# Fitting a nanobody to an acidic surface

An acidic protein surface with exposed hydrophobic side chains poses a double problem. A binder has to cover the greasy groups while giving the neighbouring carboxylates either water or a polar partner. The site here was of that kind, on a colicin D immunity protein domain-containing protein from the Chryseobacterium group.

Target sequence: MNITRRELINICNRFLDDKISKEEIIHFATSVMFDDEDKYECEDEIVEEILAQWDNVHTQSKINTNSIKLLRNALLKMEL

Starting nanobody: QVQLVESGGGSVQAGGSLRLSCAASGYKLKRATIGWFRQAPGKEREGVAALNVRDGSTYYADSVKGRFTVSLDNAKNTVYLQMNSLKPEDTALYYCAAVTLRDPDWDDPELYGYWGQGTQVTVSA

The predicted pose of the binder on its target:
Amino acid sequence: MNITRRELINICNRFLDDKISKEEIIHFATSVMFDDEDKYECEDEIVEEILAQWDNVHTQSKINTNSIKLLRNALLKMEL
Amino acid sequence: QVQLVESGGGSVQAGGSLRLSCAASGYKLKRATIGWFRQAPGKEREGVAALNVRDGSTYYADSVKGRFTVSLDNAKNTVYLQMNSLKPEDTALYYCAAVTLRDPDWDDPELYGYWGQGTQVTVSA
């Protein structure tokens, strides 16, 4: 599965709608970044950087309502 | 959860060699930078060497260049630190650490989110 900007937009929207938790976002990011079964492709550098920040305990405070809104809006602008 | 395990530490005389290993049980390191850090008693933890697994780039502290080599065995999912021409000042507790950020400042321990427990290296005069 290739993880795209649209997939991250979907994850952001689900978080903002209370459909998934912060812990679920972290678990997904770790599963992609340390993928032991080659389930995930991540060709987009921006997507990979975001997942790296969600995975890292030093940057996980950015998984909150205000920051996720800003990220989602930035990703939408990139999709034009 | 991702866990790093170091091995290969020990005692050697000056001029000797050791090879340290860093393995991540049940996970692949393909998007990680693996850093080796060391801490001697009464000193700050310092970066020794690092390998960006994505592109194979390697980094070394000036104090170890030409003596230490970091490498990856993809089949074993293990990063090695080969330490040659060891000196008493290399005596320290050695840690491996991992970060998945793109192009991290390789020697900044505050960027690394995963750490091993450390393996002792002791070099006698």
């Amino acid at each position: 599965m290739n993880i795209t900007r649209r997939e991250l937009i979907n994850i952001c929207n689900r978080f903002l709608d209370d459909k998934i938790s912060k812990e679920e976002i972290i678990h997904f990011a770790t599963s992609v970044m340390f993928d032991d079964e080659d389930k995930y492709e991540c060709e987009d550098e921006i997507v990979e950087e975001i997942l790296a920040q969600w995975d890292n305990v030093h940057t996980q405070s950015k998984i909150n309502t205000n920051s996720i809104k800003l990220l989602r809006n930035a990703l939408l602008k990139m999709e034009l | 959860q991702v866990q790093l395990v170091e091995s290969g530490g020990g005692s050697v005389q000056a001029g000797g060699s050791l090879r340290l290993s860093c393995a991540a049980s049940g996970y692949k390191l393909k998007r990680a930078t693996i850093g080796w850090f060391r801490q001697a008693p009464g000193k700050e933890r310092e970066g020794v060497a690092a390998l960006n697994v994505r592109d194979g780039s390697t980094y070394y502290a000036d104090s170890v260049k030409g003596r230490f080599t970091v490498s990856l065995d993809n089949a074993k999912n293990t990063v090695y630190l080969q330490m040659n021409s060891l000196k008493p000042e290399d005596t320290a507790l050695y840690y491996c650490a991992a970060v998945t950020l793109r192009d991290p400042d390789w020697d900044d321990p505050e960027l690394y989110g995963y750490w091993g427990q450390g393996t002792q290296v002791t070099v006698s005069a």

On the target, Met33 and Phe34 lay among acids including Asp35, Asp38, Glu45, Glu48 and Asp55. All structures and binding effects described here were inferred by computation, not observed. Residues are numbered sequentially along each chain, with no antibody numbering scheme. Each step mutated the parent sequence, meaning the best nanobody so far, within its binding loops, CDR1 to CDR3.

## Step 1: L111H and Y112T

In CDR3, Leu111 and Tyr112 made backbone hydrogen bonds to the target's Asn56 and His58, respectively. With L111H and Y112T, the binder was predicted to fall far short of the parent sequence. No reliable pose emerged. The original side chains may have helped position the backbone, but neither mutation could be blamed alone.

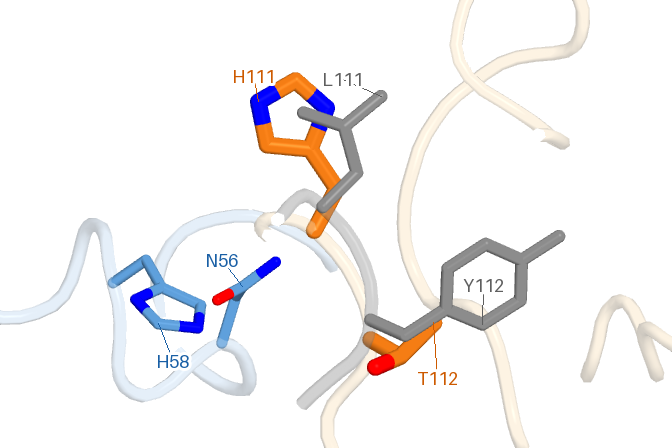
L111H and Y112T near target Asn56 and His58, with old side chains gray, new ones orange and target residues blue. The close-ups each come from a single predicted structure, whose polar contacts are dashed; the description keeps to bonds found in a majority of the models.

## Step 2: T100A

Thr100 in CDR3 rested against target Met33 and Phe34 and hydrogen-bonded to Asp55. It was changed to alanine, and the computed outcome was a decline in binding. The mutant could not be placed with confidence. Alanine lacks threonine's hydroxyl and branching methyl, and either loss might have mattered.

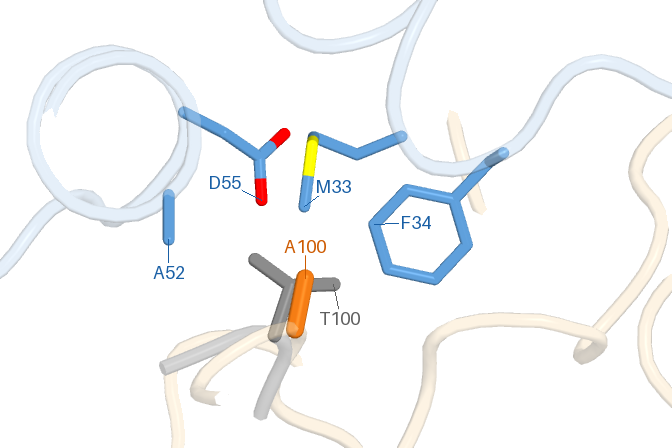
T100A with target Met33, Phe34, Ala52 and Asp55.

## Step 3: T100L

T100L put a larger, purely hydrophobic side chain where threonine had met target Met33, Phe34 and Asp55. In the predictions, this mutant looked like a large step backward. Its binding geometry was uncertain, but leucine plausibly crowded the site while offering the aspartate no partner.

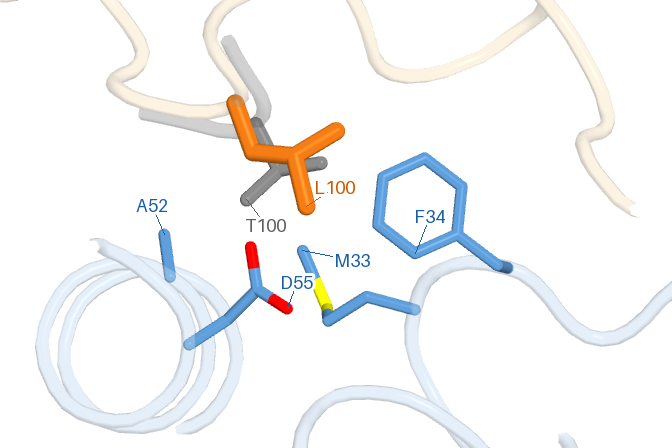
T100L with target Met33, Phe34, Ala52 and Asp55.

## Step 4: K30R

Lys30 in CDR1 formed salt bridges with target Asp35 and Asp38. The K30R mutant roughly matched the parent sequence in predicted binding, so lysine stayed. Arginine paired with target Asp35 and Glu41 and bonded to the backbone of Tyr40. With several acids in reach, one set of partners seemed as good as another.

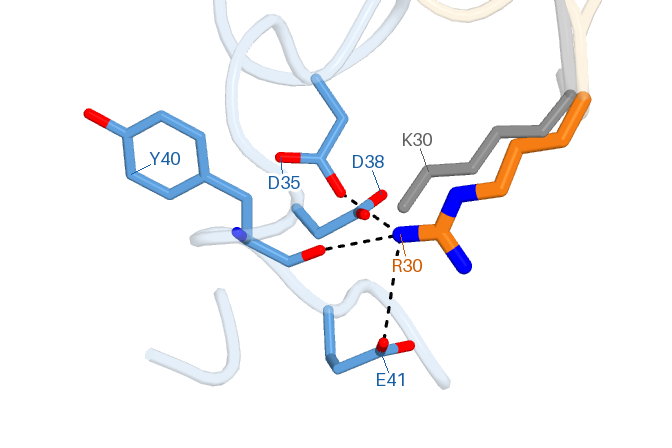
K30R with target Asp35, Asp38, Tyr40 and Glu41.

## Step 5: K28A

Lys28 in CDR1 lay against target Asp35 and Asp36 without forming a salt bridge. Changing it to alanine brought a predicted improvement, and K28A entered the parent sequence. Ala28 still touched Asp36, and its backbone hydrogen-bonded to that of target Phe34. Shedding a long, unpaired side chain may have let the loop settle.

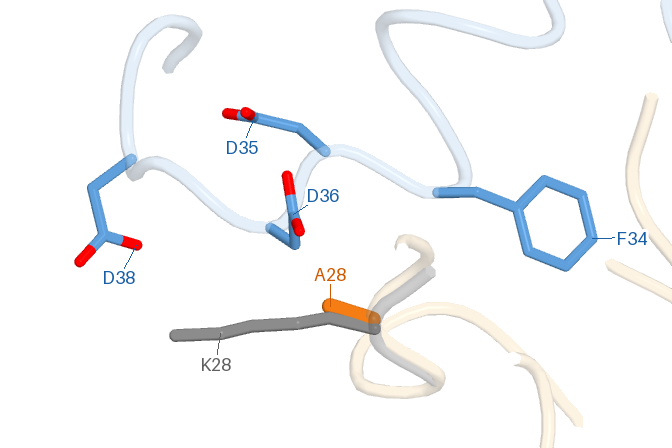
K28A with target Phe34, Asp35, Asp36 and Asp38.

## Step 6: R31N and G113L

Arg31 in CDR1 bonded to the target backbone at Val32 and Tyr40, leaned on Met33 and paired with Glu48. Gly113 in CDR3 only grazed target Asn56, Val57 and His58. As modelled, the R31N and G113L mutant looked like a severe setback. It had no dependable pose. Asparagine lacks arginine's reach and charge, but leucine could also have strained CDR3.

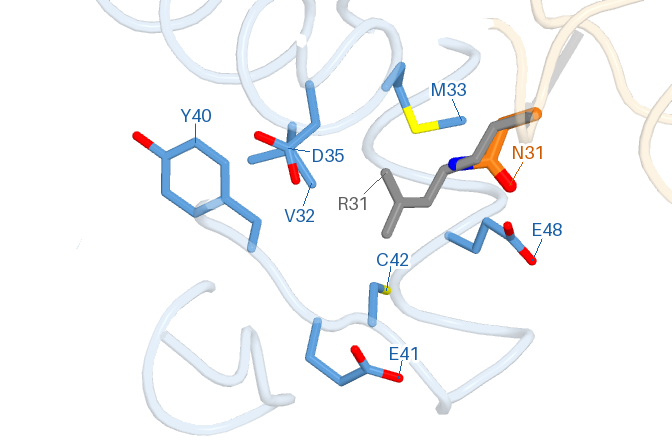
R31N with target Val32, Met33, Asp35, Tyr40, Glu41, Cys42 and Glu48.

## Step 7: Y27G

Tyr27 in CDR1 sat against target Phe34. The Y27G mutant was predicted to outperform the parent sequence, and replaced it. Glycine only brushed target Phe34 and Asp36, and the binder's Leu29 also lost contact with Phe34. These losses did not explain the gain, though glycine may have allowed a more relaxed loop conformation.

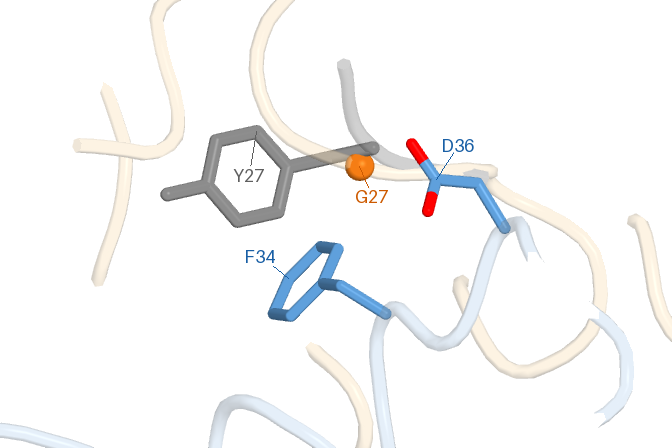
Y27G with target Phe34 and Asp36.

## Step 8: A28K and L111E

Ala28 touched target Asp36 and shared a backbone bond with Phe34, while the backbone of Leu111 bonded to target Asn56. A28K and L111E were made together, with essentially no change in computed binding, and neither was kept.

Both backbone bonds survived, so the one to Phe34 did not require alanine. Lys28 formed a salt bridge with target Asp38, and the binder's Lys30 and Arg31 gained bridges to Asp35. Exposed ion pairs may have added little, or the glutamate may have offset them.

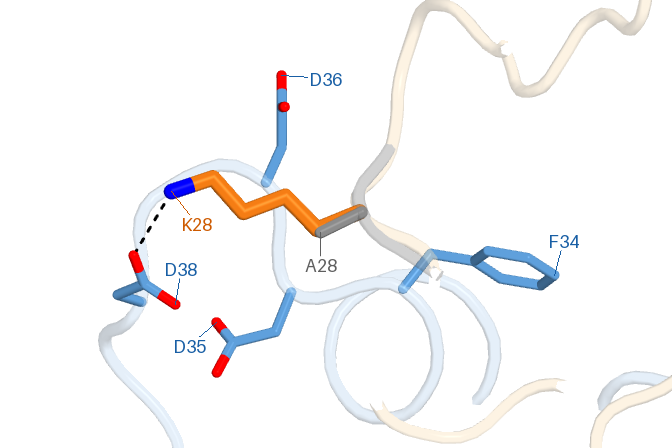
A28K with target Phe34, Asp35, Asp36 and Asp38.

## Step 9: R31A and G113L

R31A removed the side chain that engaged target Val32, Met33, Tyr40 and Glu48, while G113L added bulk beside target residues 56 to 58. This mutant looked far weaker in the predictions. No convincing pose was found. Losing arginine's network was a plausible cause, but G113L again confounded the comparison.

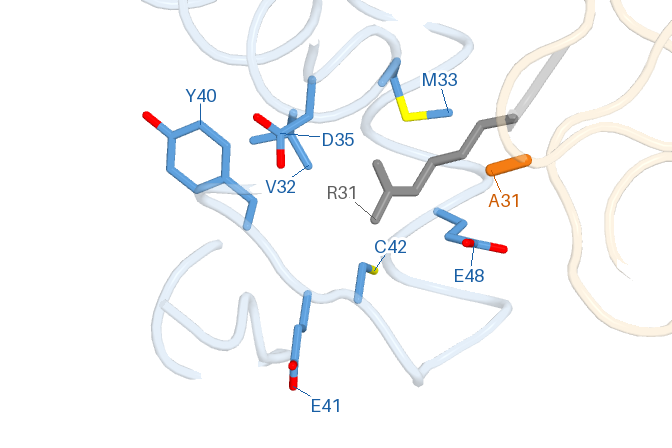
R31A with target Val32, Met33, Asp35, Tyr40, Glu41, Cys42 and Glu48.

## Step 10: R102K

Arg102 in CDR3 lay along target Glu45 and formed salt bridges with it and Glu48. R102K stood about level with the parent sequence in predicted binding and was not adopted. Lysine kept only the bridge to Glu45, suggesting that a positive charge near that acid was sufficient.

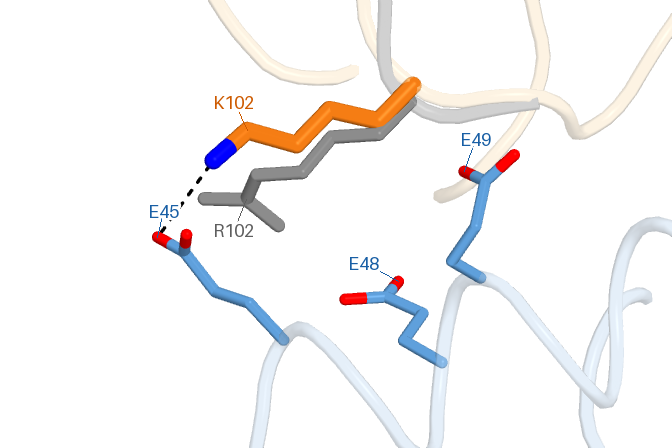
R102K with target Glu45, Glu48 and Glu49.

## Step 11: R54K

Arg54 in CDR2 paired with target Glu48. It was changed to lysine, and the modelled outcome was no appreciable change, leaving the parent sequence in place. Lys54 preserved the salt bridge, and the binder's Leu101 gained contact with target Gln53. Either cation appeared to serve.

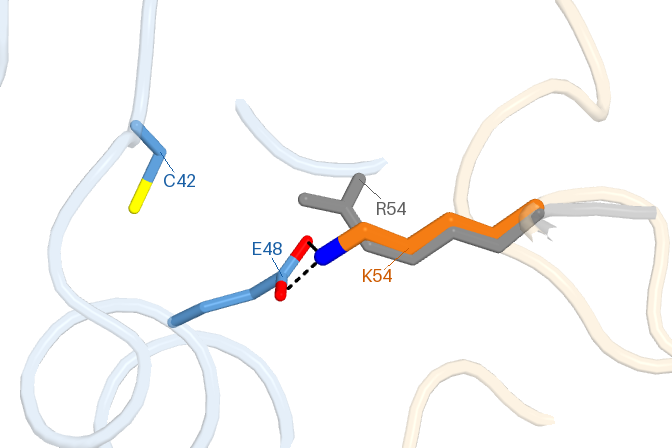
R54K with target Cys42 and Glu48.

## Step 12: G27R and R31M

Gly27 scarcely reached target Phe34 and Asp36, whereas Arg31 held Val32, Met33, Tyr40 and Glu48. The G27R and R31M mutant looked like a major loss of predicted binding. Its placement was unresolved. Methionine cannot reproduce arginine's charge or hydrogen-bond donation, although filling position 27 may also have hurt.

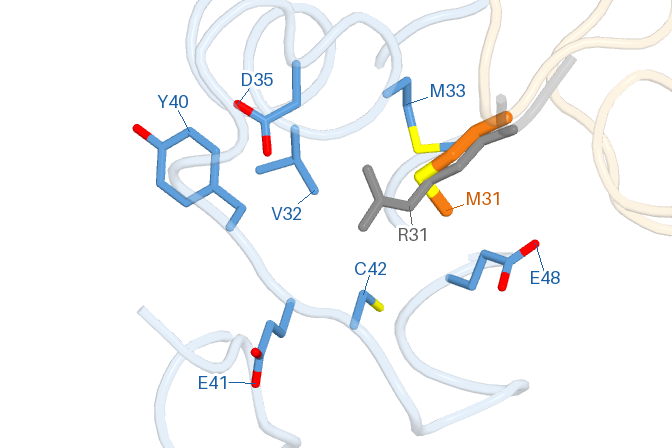
R31M with target Val32, Met33, Asp35, Tyr40, Glu41, Cys42 and Glu48.

## Step 13: T100A and R102H

Thr100 contacted target Met33, Phe34 and Asp55, and Arg102 paired with target Glu45 and Glu48. Together, T100A and R102H underperformed the parent sequence in the predictions.

Ala100 touched target Met33, Phe34 and Ala52 but lost the Asp55 bond, and His102 made no lasting contact. The binder's Leu101 gained contact with Glu48, while Arg31 lost its bond to target Tyr40. Lost polar interactions probably contributed, but T100A had already fared poorly alone, so histidine's share was unclear.

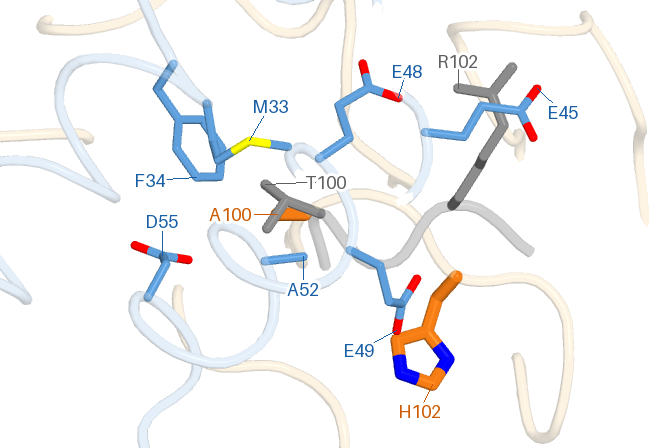
T100A and R102H with target Met33, Phe34, Glu45, Glu48, Glu49, Ala52 and Asp55.

## Step 14: R54L

Arg54, still paired with target Glu48, was changed to leucine. The outcome for predicted binding was a decline. Leu54 found no stable partner, Arg31 lost its bond to target Tyr40, and Arg102 lost its bridge to target Glu45. Since lysine had been tolerated, charge was probably what this position supplied.

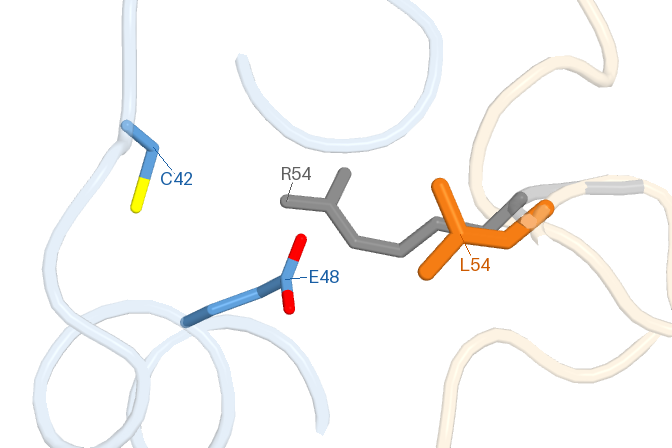
R54L with target Cys42 and Glu48.

## Step 15: R54K and L111S

Arg54 formed a salt bridge with target Glu48, and Leu111 bonded through its backbone to target Asn56. The R54K and L111S mutant looked like an improvement in modelled binding, and both mutations were carried forward.

Both interactions persisted. Leu101 gained contact with target Gln53, while Arg102 lost its bridge to Glu48. Because R54K alone had been neutral, the gain pointed to serine or to the combination. The contacts gave no clear reason, though a small polar residue may have suited a water-exposed position.

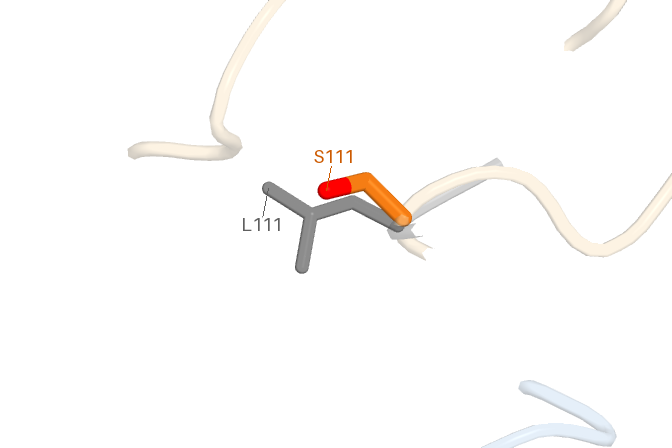
L111S, with no target residue near enough to be drawn.

## Step 16: S111T

Ser111 made the backbone bond to target Asn56. S111T was predicted to roughly match the parent sequence, and serine stayed. Threonine kept the same bond, so its extra methyl group apparently mattered little.

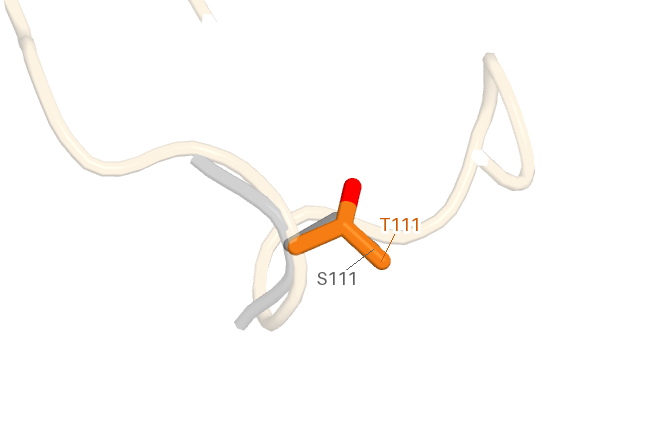
S111T, with no target residue near enough to be drawn.

## Step 17: G27Y

Gly27, in only glancing contact with target Phe34 and Asp36, was changed back to tyrosine. The computed outcome was weaker binding, so glycine remained. Both Tyr27 and Leu29 of the binder regained contact with Phe34. This agreed with step 7 and suggested that the extra packing came at a cost, perhaps in loop strain.

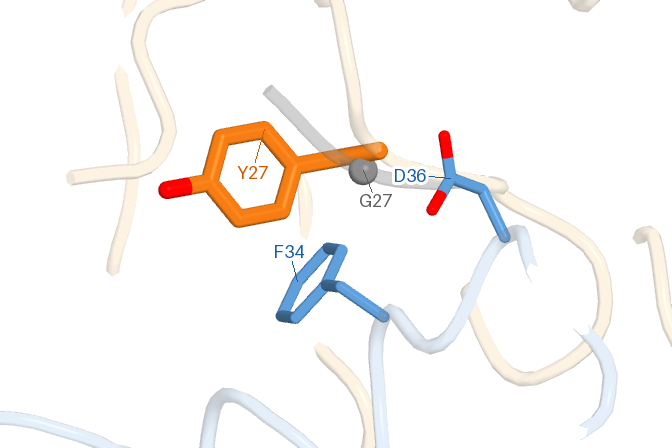
G27Y with target Phe34 and Asp36.

## Step 18: T100S

T100S removed a methyl group from the threonine that touched target Met33 and Phe34 and bonded to Asp55. In the predictions, this mutant looked like a long step backward. Serine retained all those contacts, and Arg102 even regained its bridge to target Glu48, so the contacts left the drop unexplained. Threonine's branch may have tightened the packing or held the hydroxyl in position.

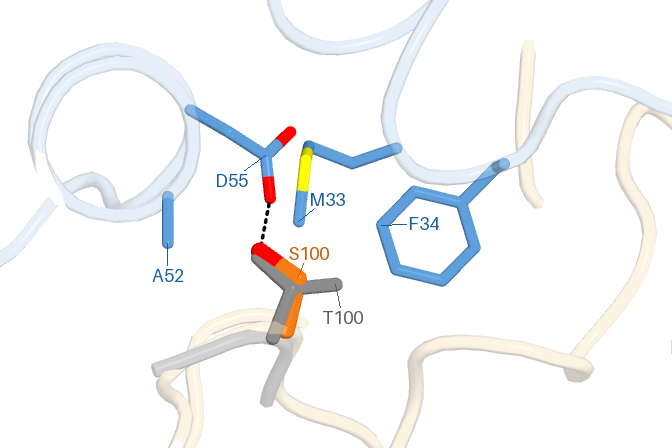
T100S with target Met33, Phe34, Ala52 and Asp55.

## The resulting design

The best design came from step 15 and carried Y27G, K28A, R54K and L111S. It was predicted to bind far better than the starting nanobody, with a confidently modelled interface.

Final sequence: QVQLVESGGGSVQAGGSLRLSCAASGGALKRATIGWFRQAPGKEREGVAALNVKDGSTYYADSVKGRFTVSLDNAKNTVYLQMNSLKPEDTALYYCAAVTLRDPDWDDPESYGYWGQGTQVTVSA

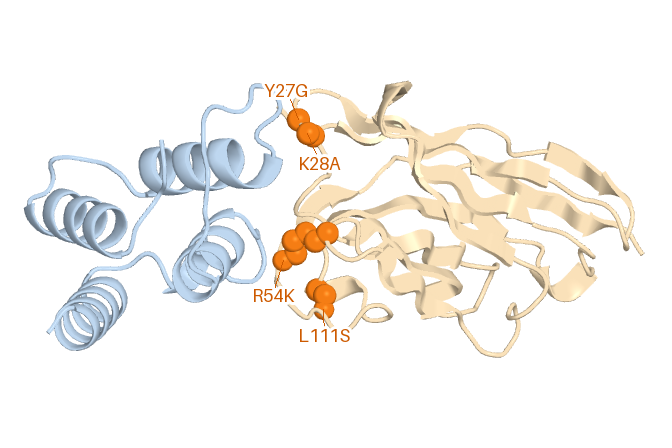
The final complex, with the target pale blue, the binder pale orange and side chains that differ from the start as orange spheres.

## What this target wants from a binder

The predictions favored threonine at binder position 100, where it combined packing against target Met33 and Phe34 with a hydrogen bond to Asp55. Alanine, leucine and even serine did worse. The binder's Val2 and Tyr114 also covered Phe34, and Leu101 met target Ala52 and Gln53, but these positions were never varied.

Around that centre, the predictions favored positive side chains with acidic partners: binder position 30 with target Asp38, positions 31 and 54 with Glu48, and position 102 with Glu45. Lysine or arginine served at 30, 54 and 102. Arg31 seemed worth preserving, since every variant lacking it fared far worse, although each carried a second mutation.

Small residues were favored where the binder worked through its backbone or hardly made contact: glycine at 27, alanine at 28, and serine or threonine at 111. Tyr112 and Gly113 were changed only in unfavorable pairs, so leaving them alone was the cautious choice. Overall, the predictions argued against replacing Thr100, removing a paired positive charge, or adding bulk at position 27 merely to gain contacts.